Scientist: The target is a DUF4404 family protein from Granulosicoccus: MTNKLELGKAIQELRSEIETLEDSDVETRNNLAQLADLMDAQLIGEPLSEDPSTAESVMALVETYEAKYPRVTAMANDLMTRLAAMGI

The starting design is a helical minibinder: ELLFILAVEKYMLRRLEREGYKDYEFFNEFKTFIDEEEKKIYKLYKKYREKEKKGKPDPKKFLKEIDKFKDKLVKMFKKFLKELEEAKKNN

Predicted structure:
Amino acid sequence: MTNKLELGKAIQELRSEIETLEDSDVETRNNLAQLADLMDAQLIGEPLSEDPSTAESVMALVETYEAKYPRVTAMANDLMTRLAAMGI
Amino acid sequence: ELLFILAVEKYMLRRLEREGYKDYEFFNEFKTFIDEEEKKIYKLYKKYREKEKKGKPDPKKFLKEIDKFKDKLVKMFKKFLKELEEAKKNN
């Protein structure tokens, strides 16, 4: 219960950080937001897709932003790790 | 859920390999585990889809198998994360 609330809040913080990326175009923000959408779907039990290639594709896009947006990608990495370790 | 967990664990392996962890025994052990489990997981989904096409799906058995793989992936991921933290303390 409490862990899901904390994760939901952290995902909202990630979305807020994505919106404040001044040097980003709309495509970049949409790609990063897609990761947040995937996390939300896992948290509420409503998966975006049963196909593993969708999740892998989204994560691969995030990898391309690690050098330019280290804070946002670090937040995303922490959230992905927490979700996977909890088995949600 | 299981597929998300698998994707995260594969992503972590790729990222940490770039960060120079590929020479660690615990990293290679986890990588080998993930490589083998991925094959088994895809085979499980393929088998279920085949039964579904024949009108004979067994969703209860499928979900039971999913939970077994999920438990293994989570357990080994926690072990991996713990060993990774120890390695970071020495770097």
């Amino acid at each position: 219960m409490t862990n899901k609330l904390e994760l939901g809040k952290a995902i909202q913080e990630l979305r807020s950080e994505i919106e404040t990326l001044e040097d980003s175009d709309v495509e970049t923000r949409n790609n990063l937001a897609q990761l947040a959408d995937l996390m939300d779907a896992q948290l509420i039990g409503e998966p975006l897709s049963e196909d593993p290639s969708t999740a892998e594709s989204v994560m691969a896009l995030v990898e391309t932003y690690e050098a330019k947006y280290p804070r946002v990608t670090a937040m995303a990495n922490d959230l992905m790790t927490r979700l996977a370790a909890m088995g949600i | 859920e299981l597929l998300f967990i698998l994707a995260v664990e594969k992503y972590m392996l790729r990222r940490l390999e770039r960060e120079g962890y590929k020479d660690y025994e615990f990293f290679n052990e986890f990588k080998t585990f993930i490589d083998e489990e991925e094959k088994k997981i895809y085979k499980l989904y393929k088998k279920y889809r085949e039964k579904e096409k024949k009108g004979k799906p067994d969703p209860k058995k499928f979900l039971k198998e999913i939970d077994k793989f999920k438990d293994k992936l989570v357990k080994m991921f926690k072990k991996f994360l713990k060993e990774l933290e120890e390695a970071k303390k020495n770097n």

Where do they meet?

Colleague: Binder helix 1 lies across the target's Met59, Met80 and Ala84, beside the acidic Glu56, Glu63 and Glu66. Helix 2 reaches target Pro52, and helix 3 meets target Thr81. All structures and effects here come from a prediction model, and real binding may differ. Each round alters the template, the best design so far.

Scientist: We begin in helix 1, with arginine in place of Phe4 and glutamate in place of Tyr11. Phe4 touches target Leu38, Gln42, Met59 and Leu83. Tyr11 lies against target Met59, Glu63 and Met80 and hydrogen-bonds to Glu66 and Asn77.

Colleague: The pair is predicted to be severely damaging, leaving no reliable complex. Both put charge against nonpolar surface, so either could be responsible.

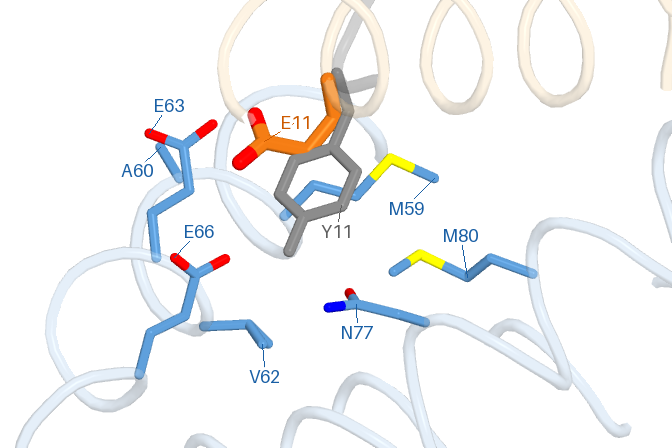
Glutamate in place of Tyr11, overlaid on the template near target Met59, Glu66 and Asn77, with the old side chain gray, the new orange and target residues blue. These views use one predicted model apiece and draw its polar contacts as dashes; the text goes by what most predictions agree on, which may be fewer bonds.

Scientist: What about phenylalanine in place of Arg14, which forms a salt bridge from helix 1 to target Glu63?

Colleague: That design is far less likely to bind, by the model, and its placement is uncertain. This acidic patch probably needs a positive partner.

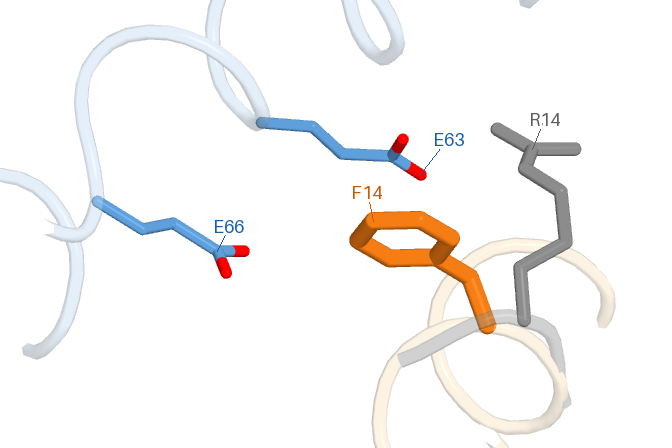
Phenylalanine in place of Arg14, overlaid near target Glu63 and Glu66.

Scientist: Next is lysine in place of Tyr11, with phenylalanine in place of Tyr42, which rests on target Pro52 from helix 2.

Colleague: Together they are computed to be highly unfavorable, with no dependable pose. Lysine may complement the acids yet miss the ring's packing, though the Tyr42 substitution could also contribute.

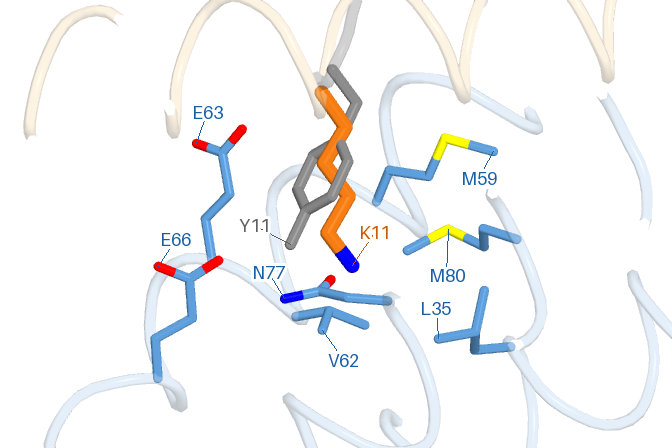
Lysine in place of Tyr11, overlaid near target Met59, Glu63 and Glu66.

Scientist: And alanine in place of Pro57, a binder loop residue with no lasting target contact?

Colleague: It is predicted to be tolerated, without a gain, so the template stays. Ala57 also lies off the interface, although binder Tyr42 picks up a hydrogen bond to target Glu56.

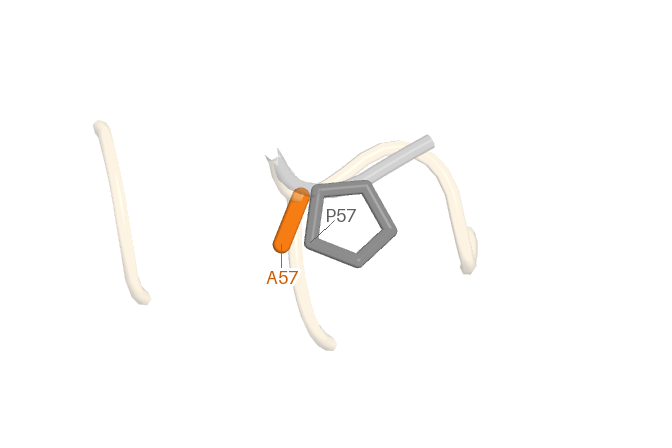
Alanine in place of Pro57, with no target residue nearby.

Scientist: Suppose we put phenylalanine in place of Tyr11, removing only the hydroxyl that bonds to target Glu66 and Asn77.

Colleague: The design is less likely to bind, by the model. The ring keeps its packing, but both hydrogen bonds go, as do binder Arg18's salt bridge to target Glu66 and Phe4's contact with target Leu38. The hydroxyl seems to secure the site's polar edge.

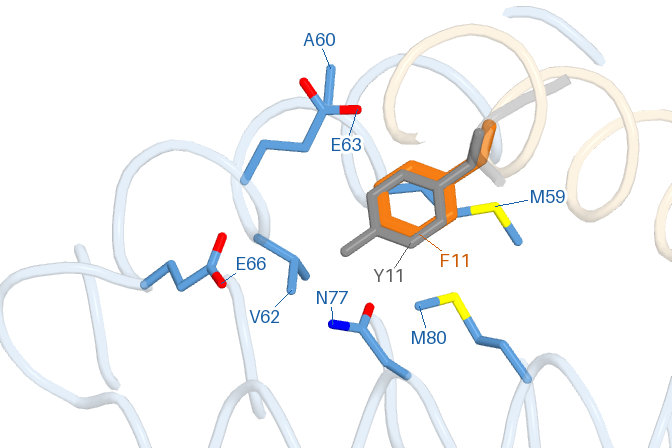
Phenylalanine in place of Tyr11, near target Glu66, Asn77 and Met80.

Scientist: The binder's first residue touches target Ile88. What does leucine in place of Glu1 do?

Colleague: It is computed to be strongly unfavorable, and no clear binding mode emerges. The old contact doesn't explain that, though this exposed end may prefer a polar residue.

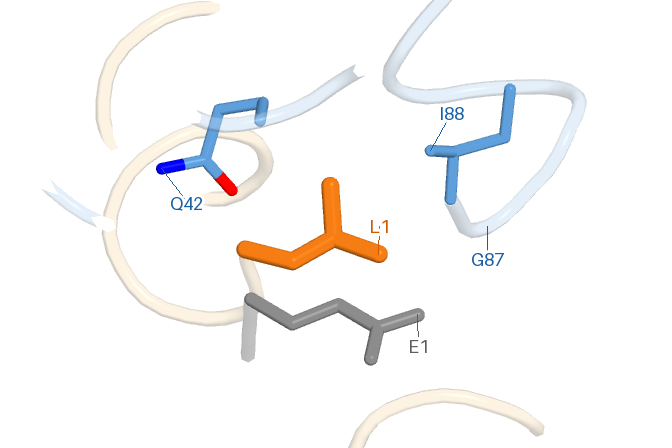
Leucine in place of Glu1, overlaid near target Gln42 and Ile88.

Scientist: Now helix 1 takes isoleucine in place of Leu3, which touches target Glu50 and Pro52, and tyrosine in place of Arg15, which touches target Asn77.

Colleague: Binding is far less likely, by the model, with no trustworthy pose. Altered branching or the lost positive charge could matter, but this round cannot separate them.

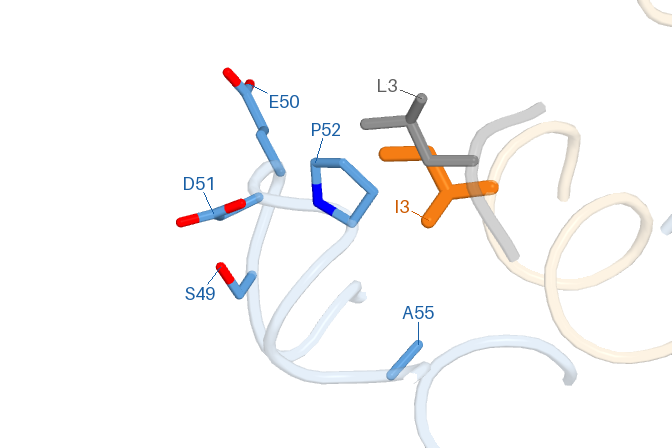
Isoleucine in place of Leu3, overlaid near target Glu50 and Pro52.

Scientist: Helix 3 gets tyrosine in place of Val74 and leucine in place of Phe77. Val74 grazes target Ala84, Ala85 and Gly87, while Phe77 covers target Thr81, Ala84 and Ala85.

Colleague: These are predicted to be very damaging, and the docking becomes unreliable. Tyrosine might crowd the surface, or leucine might cover too little of it.

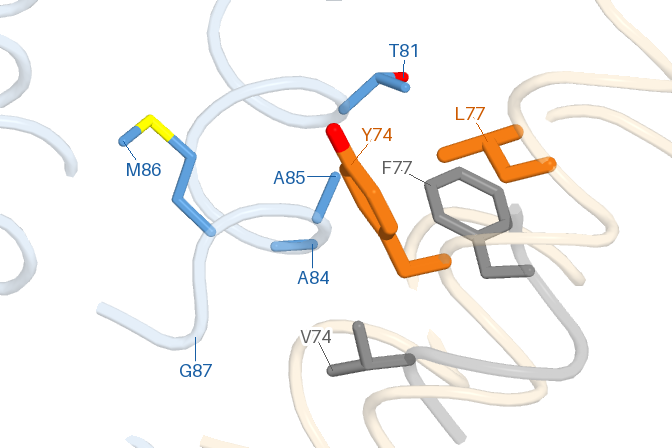
Tyrosine in place of Val74 and leucine in place of Phe77, near target Thr81, Ala84 and Ala85.

Scientist: How about leucine in place of Tyr42, the ring against target Pro52?

Colleague: That is computed to be very unfavorable, yielding no convincing complex. Proline often stacks against flat rings, which leucine may imitate poorly.

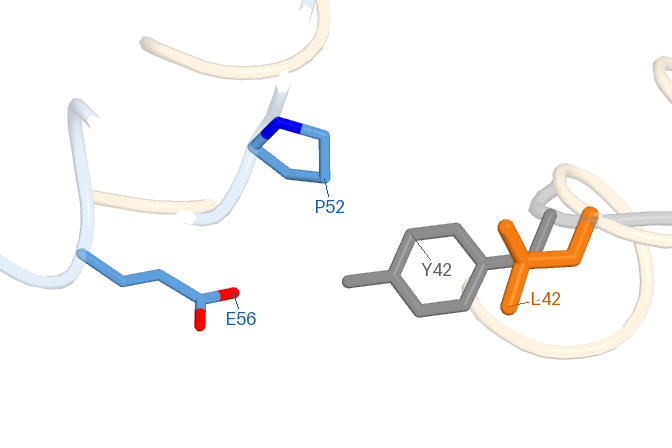
Leucine in place of Tyr42, overlaid near target Pro52 and Glu56.

Scientist: And alanine in place of Leu16, in helix 1 but without a steady target contact?

Colleague: The design is about as likely to bind, by the model, and is not kept. Ala16 stays off the target too. Binder Met12 gains contacts with target Asn77 and Met80, while Glu1 leaves target Ile88.

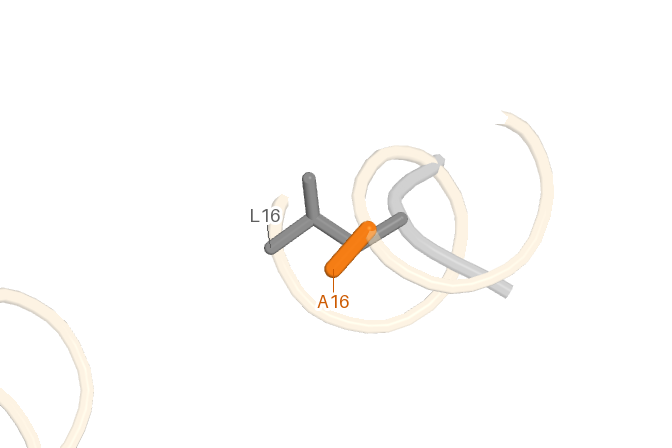
Alanine in place of Leu16, with no target residue nearby.

Scientist: What of isoleucine in place of Phe77, over target Thr81 and the two alanines?

Colleague: Heavy damage is predicted, with no well-defined pose. Small target residues make a shallow surface that a broad ring probably covers better than a branched chain.

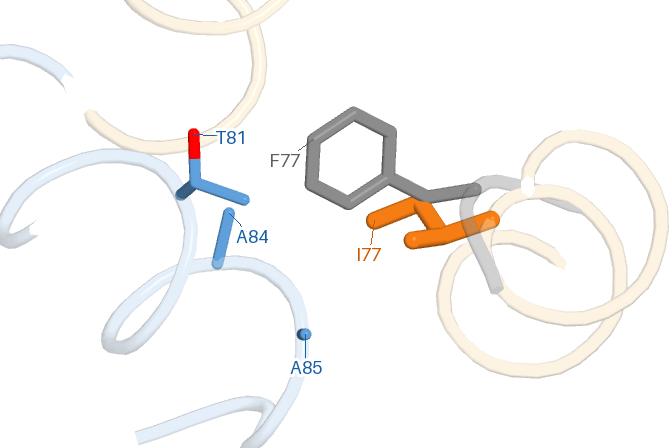
Isoleucine in place of Phe77, overlaid near target Thr81, Ala84 and Ala85.

Scientist: Next come histidine in place of Tyr42, against target Pro52, and glutamate in place of the binder's Leu63, which has no regular target contact from helix 3.

Colleague: The pair is predicted to be advantageous and becomes the template. His42 only brushes target Pro52, and binder Glu63 makes no steady contact. Histidine keeps a flat ring, unlike leucine, but the contacts don't explain the gain or say which substitution earns it.

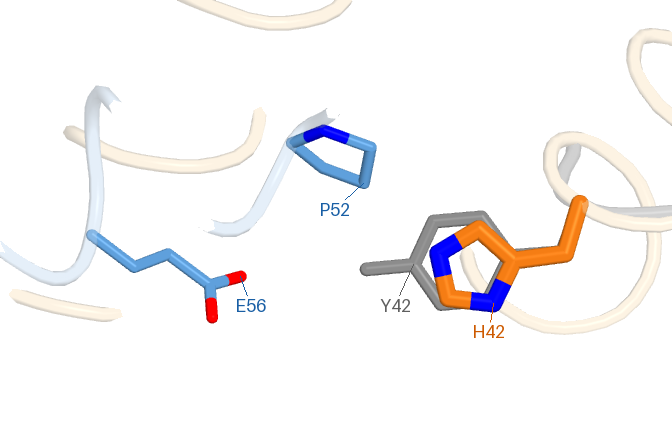
Histidine in place of Tyr42, near target Pro52 and Glu56.

Scientist: In helix 1, consider proline in place of Val8, which contacts target Met59, Met80 and Ala84, and arginine in place of Met12, which contacts target Thr81.

Colleague: This version is much less likely to bind, by the model, and finds no secure position. A mid-helix proline may distort the backbone, and arginine brings charge beside nonpolar packing. Either could do harm.

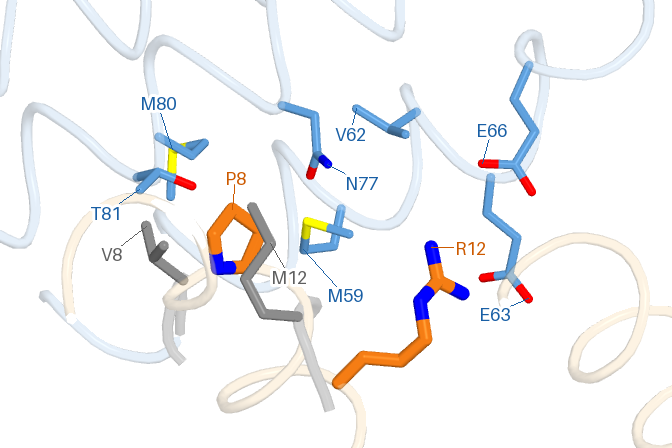
Proline in place of Val8 and arginine in place of Met12, near target Met59, Met80 and Thr81.

Scientist: What about leucine in place of Phe77 by itself, facing target Thr81, Ala84 and Ala85?

Colleague: Even alone it is computed to be highly unfavorable, with no reliable docking. As with isoleucine, being hydrophobic seems insufficient here.

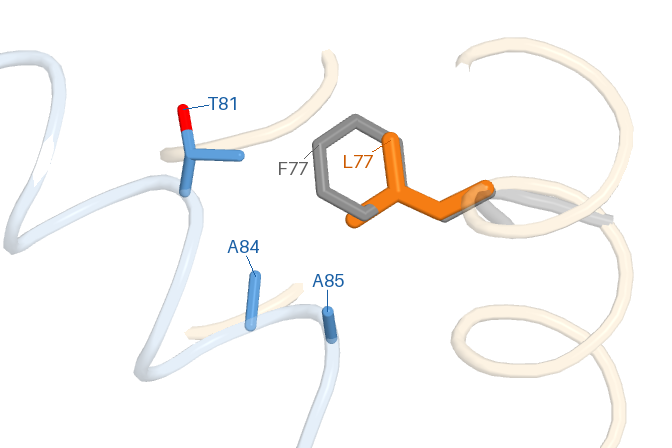
Leucine in place of Phe77, overlaid near target Thr81, Ala84 and Ala85.

Scientist: Now proline in place of Leu3, which touches target Pro52, comes with arginine in place of Lys70, which just reaches target Gly87 from helix 3.

Colleague: The combination is computed to be favorable, and both enter the template. Pro3 keeps the Pro52 contact, Arg70 settles against Gly87, and binder Arg18 adds packing on target Glu63. Proline generally suits a helix's first turn better than its middle, though neither substitution can be credited alone.

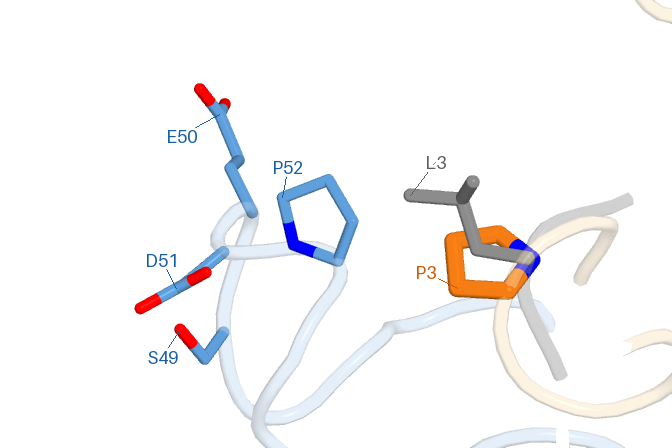
Proline in place of Leu3, near target Glu50 and Pro52.

Scientist: And tyrosine in place of Leu81, the helix 3 residue against target Thr81?

Colleague: That is predicted to be damaging. Tyr81 still touches the threonine, but binder Met12 no longer does, and Arg18 loses its packing on target Glu63. The larger ring may nudge helix 1 aside.

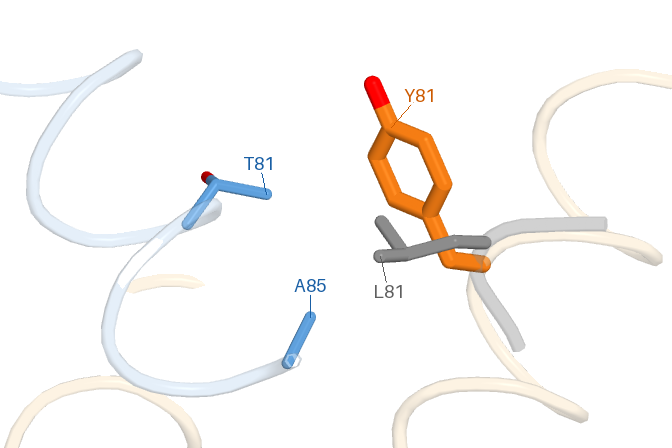
Tyrosine in place of Leu81, near target Thr81 and Ala85.

Scientist: What happens with serine in place of Glu1, beside target Ile88?

Colleague: The design is more likely to bind, by the model, so serine joins the template. Ser1 hydrogen-bonds to target Gln42 and Glu50, and its backbone bonds to Gln42 and to Ile88's backbone. Binder Phe62 also reaches target Leu48. A small hydroxyl group apparently fits where glutamate brings like charge and leucine offers no side-chain hydrogen bond.

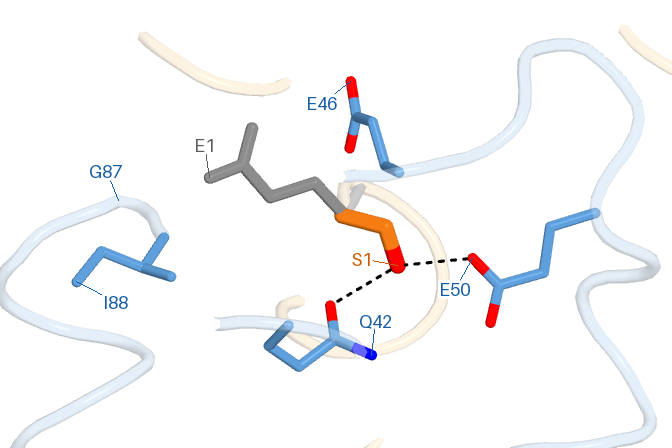
Serine in place of Glu1, near target Gln42, Glu50 and Ile88.

Scientist: Then we have glutamate in place of Lys47 in helix 2 and serine in place of Gly55 in a binder loop. Neither normally touches the target.

Colleague: They are predicted to be tolerated but bring no benefit, presumably because both remain off the interface. The template is unchanged.

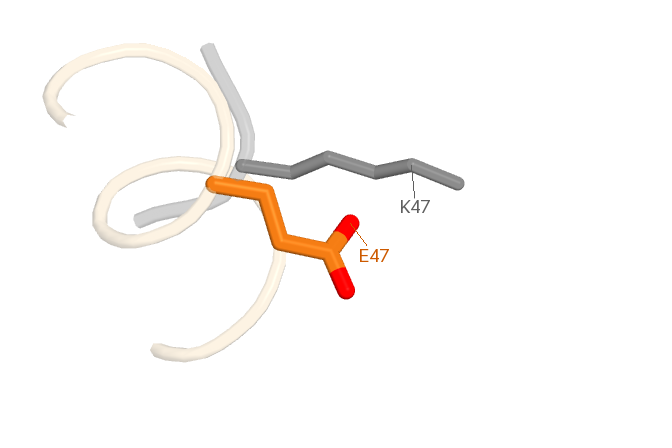
Glutamate in place of Lys47, with no target residue nearby.

Scientist: What about phenylalanine in place of Ala7, with asparagine in place of Glu38? Ala7 sits against target Ala55, Glu56 and Met59, and Glu38, in helix 2, is near Glu56's like charge.

Colleague: This pairing is computed to be strongly unfavorable. Asn38 removes the repulsion, Phe7 adds target Pro52, and Tyr11 reaches target Val62. However, Ser1 loses its bond to target Glu50, and Phe62 leaves target Leu48. The ring may wedge the partners apart, though its effect is not isolated.

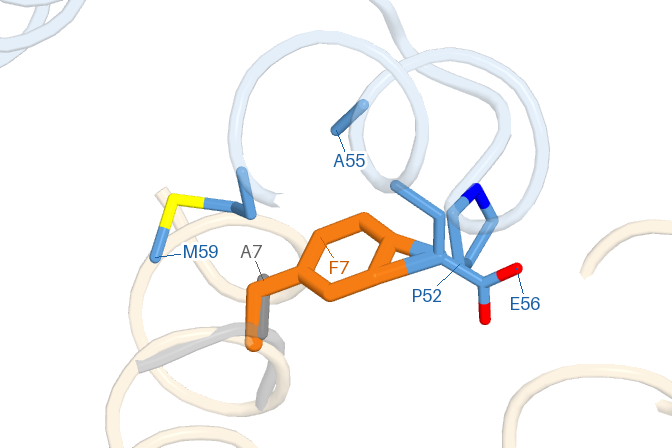
Phenylalanine in place of Ala7, near target Ala55, Glu56 and Met59.

Scientist: Which design comes out best overall?

Colleague: The one carrying Ser1, Pro3, His42, Glu63 and Arg70. It is far more likely to bind than the start, by the model, and its predicted interface is confident: SLPFILAVEKYMLRRLEREGYKDYEFFNEFKTFIDEEEKKIHKLYKKYREKEKKGKPDPKKFEKEIDKFRDKLVKMFKKFLKELEEAKKNN

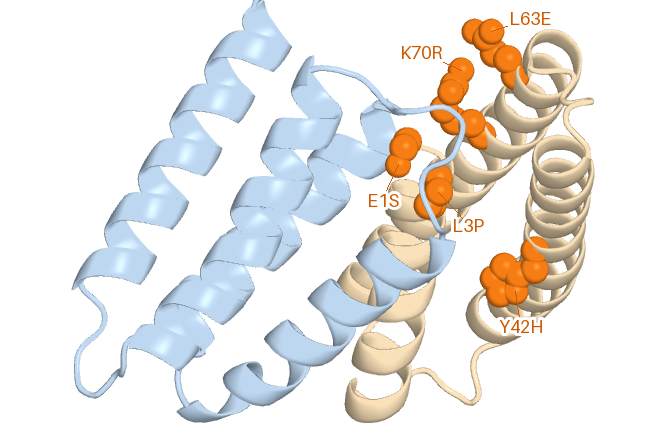
The final complex, with the target pale blue, the binder pale orange and substituted side chains as orange spheres.

Scientist: So what does this target want from a binder?

Colleague: The predictions favor a nonpolar center, with binder Phe4, Ile5 and Val8 covering the patch around target Met59, Met80 and Ala84. Binder Tyr11 supplies both a ring and a hydroxyl for target Glu66 and Asn77, while Phe77 spans the shallow surface around target Ala85. Positive side chains face the target's acids: Lys10 at Glu56, and Arg14 and Arg18 around Glu63. At the binder's edges, the predictions favor a small hydrogen-bonding residue at position 1 and probably a flat ring at 42.

They argue against aliphatic replacements for binder Phe77, leucine at 1 or 42, tyrosine at 81, and losing Arg14's charge or Tyr11's hydroxyl. Paired substitutions also suggest avoiding charge in the nonpolar center, proline in the middle of helix 1 and bulk at position 7.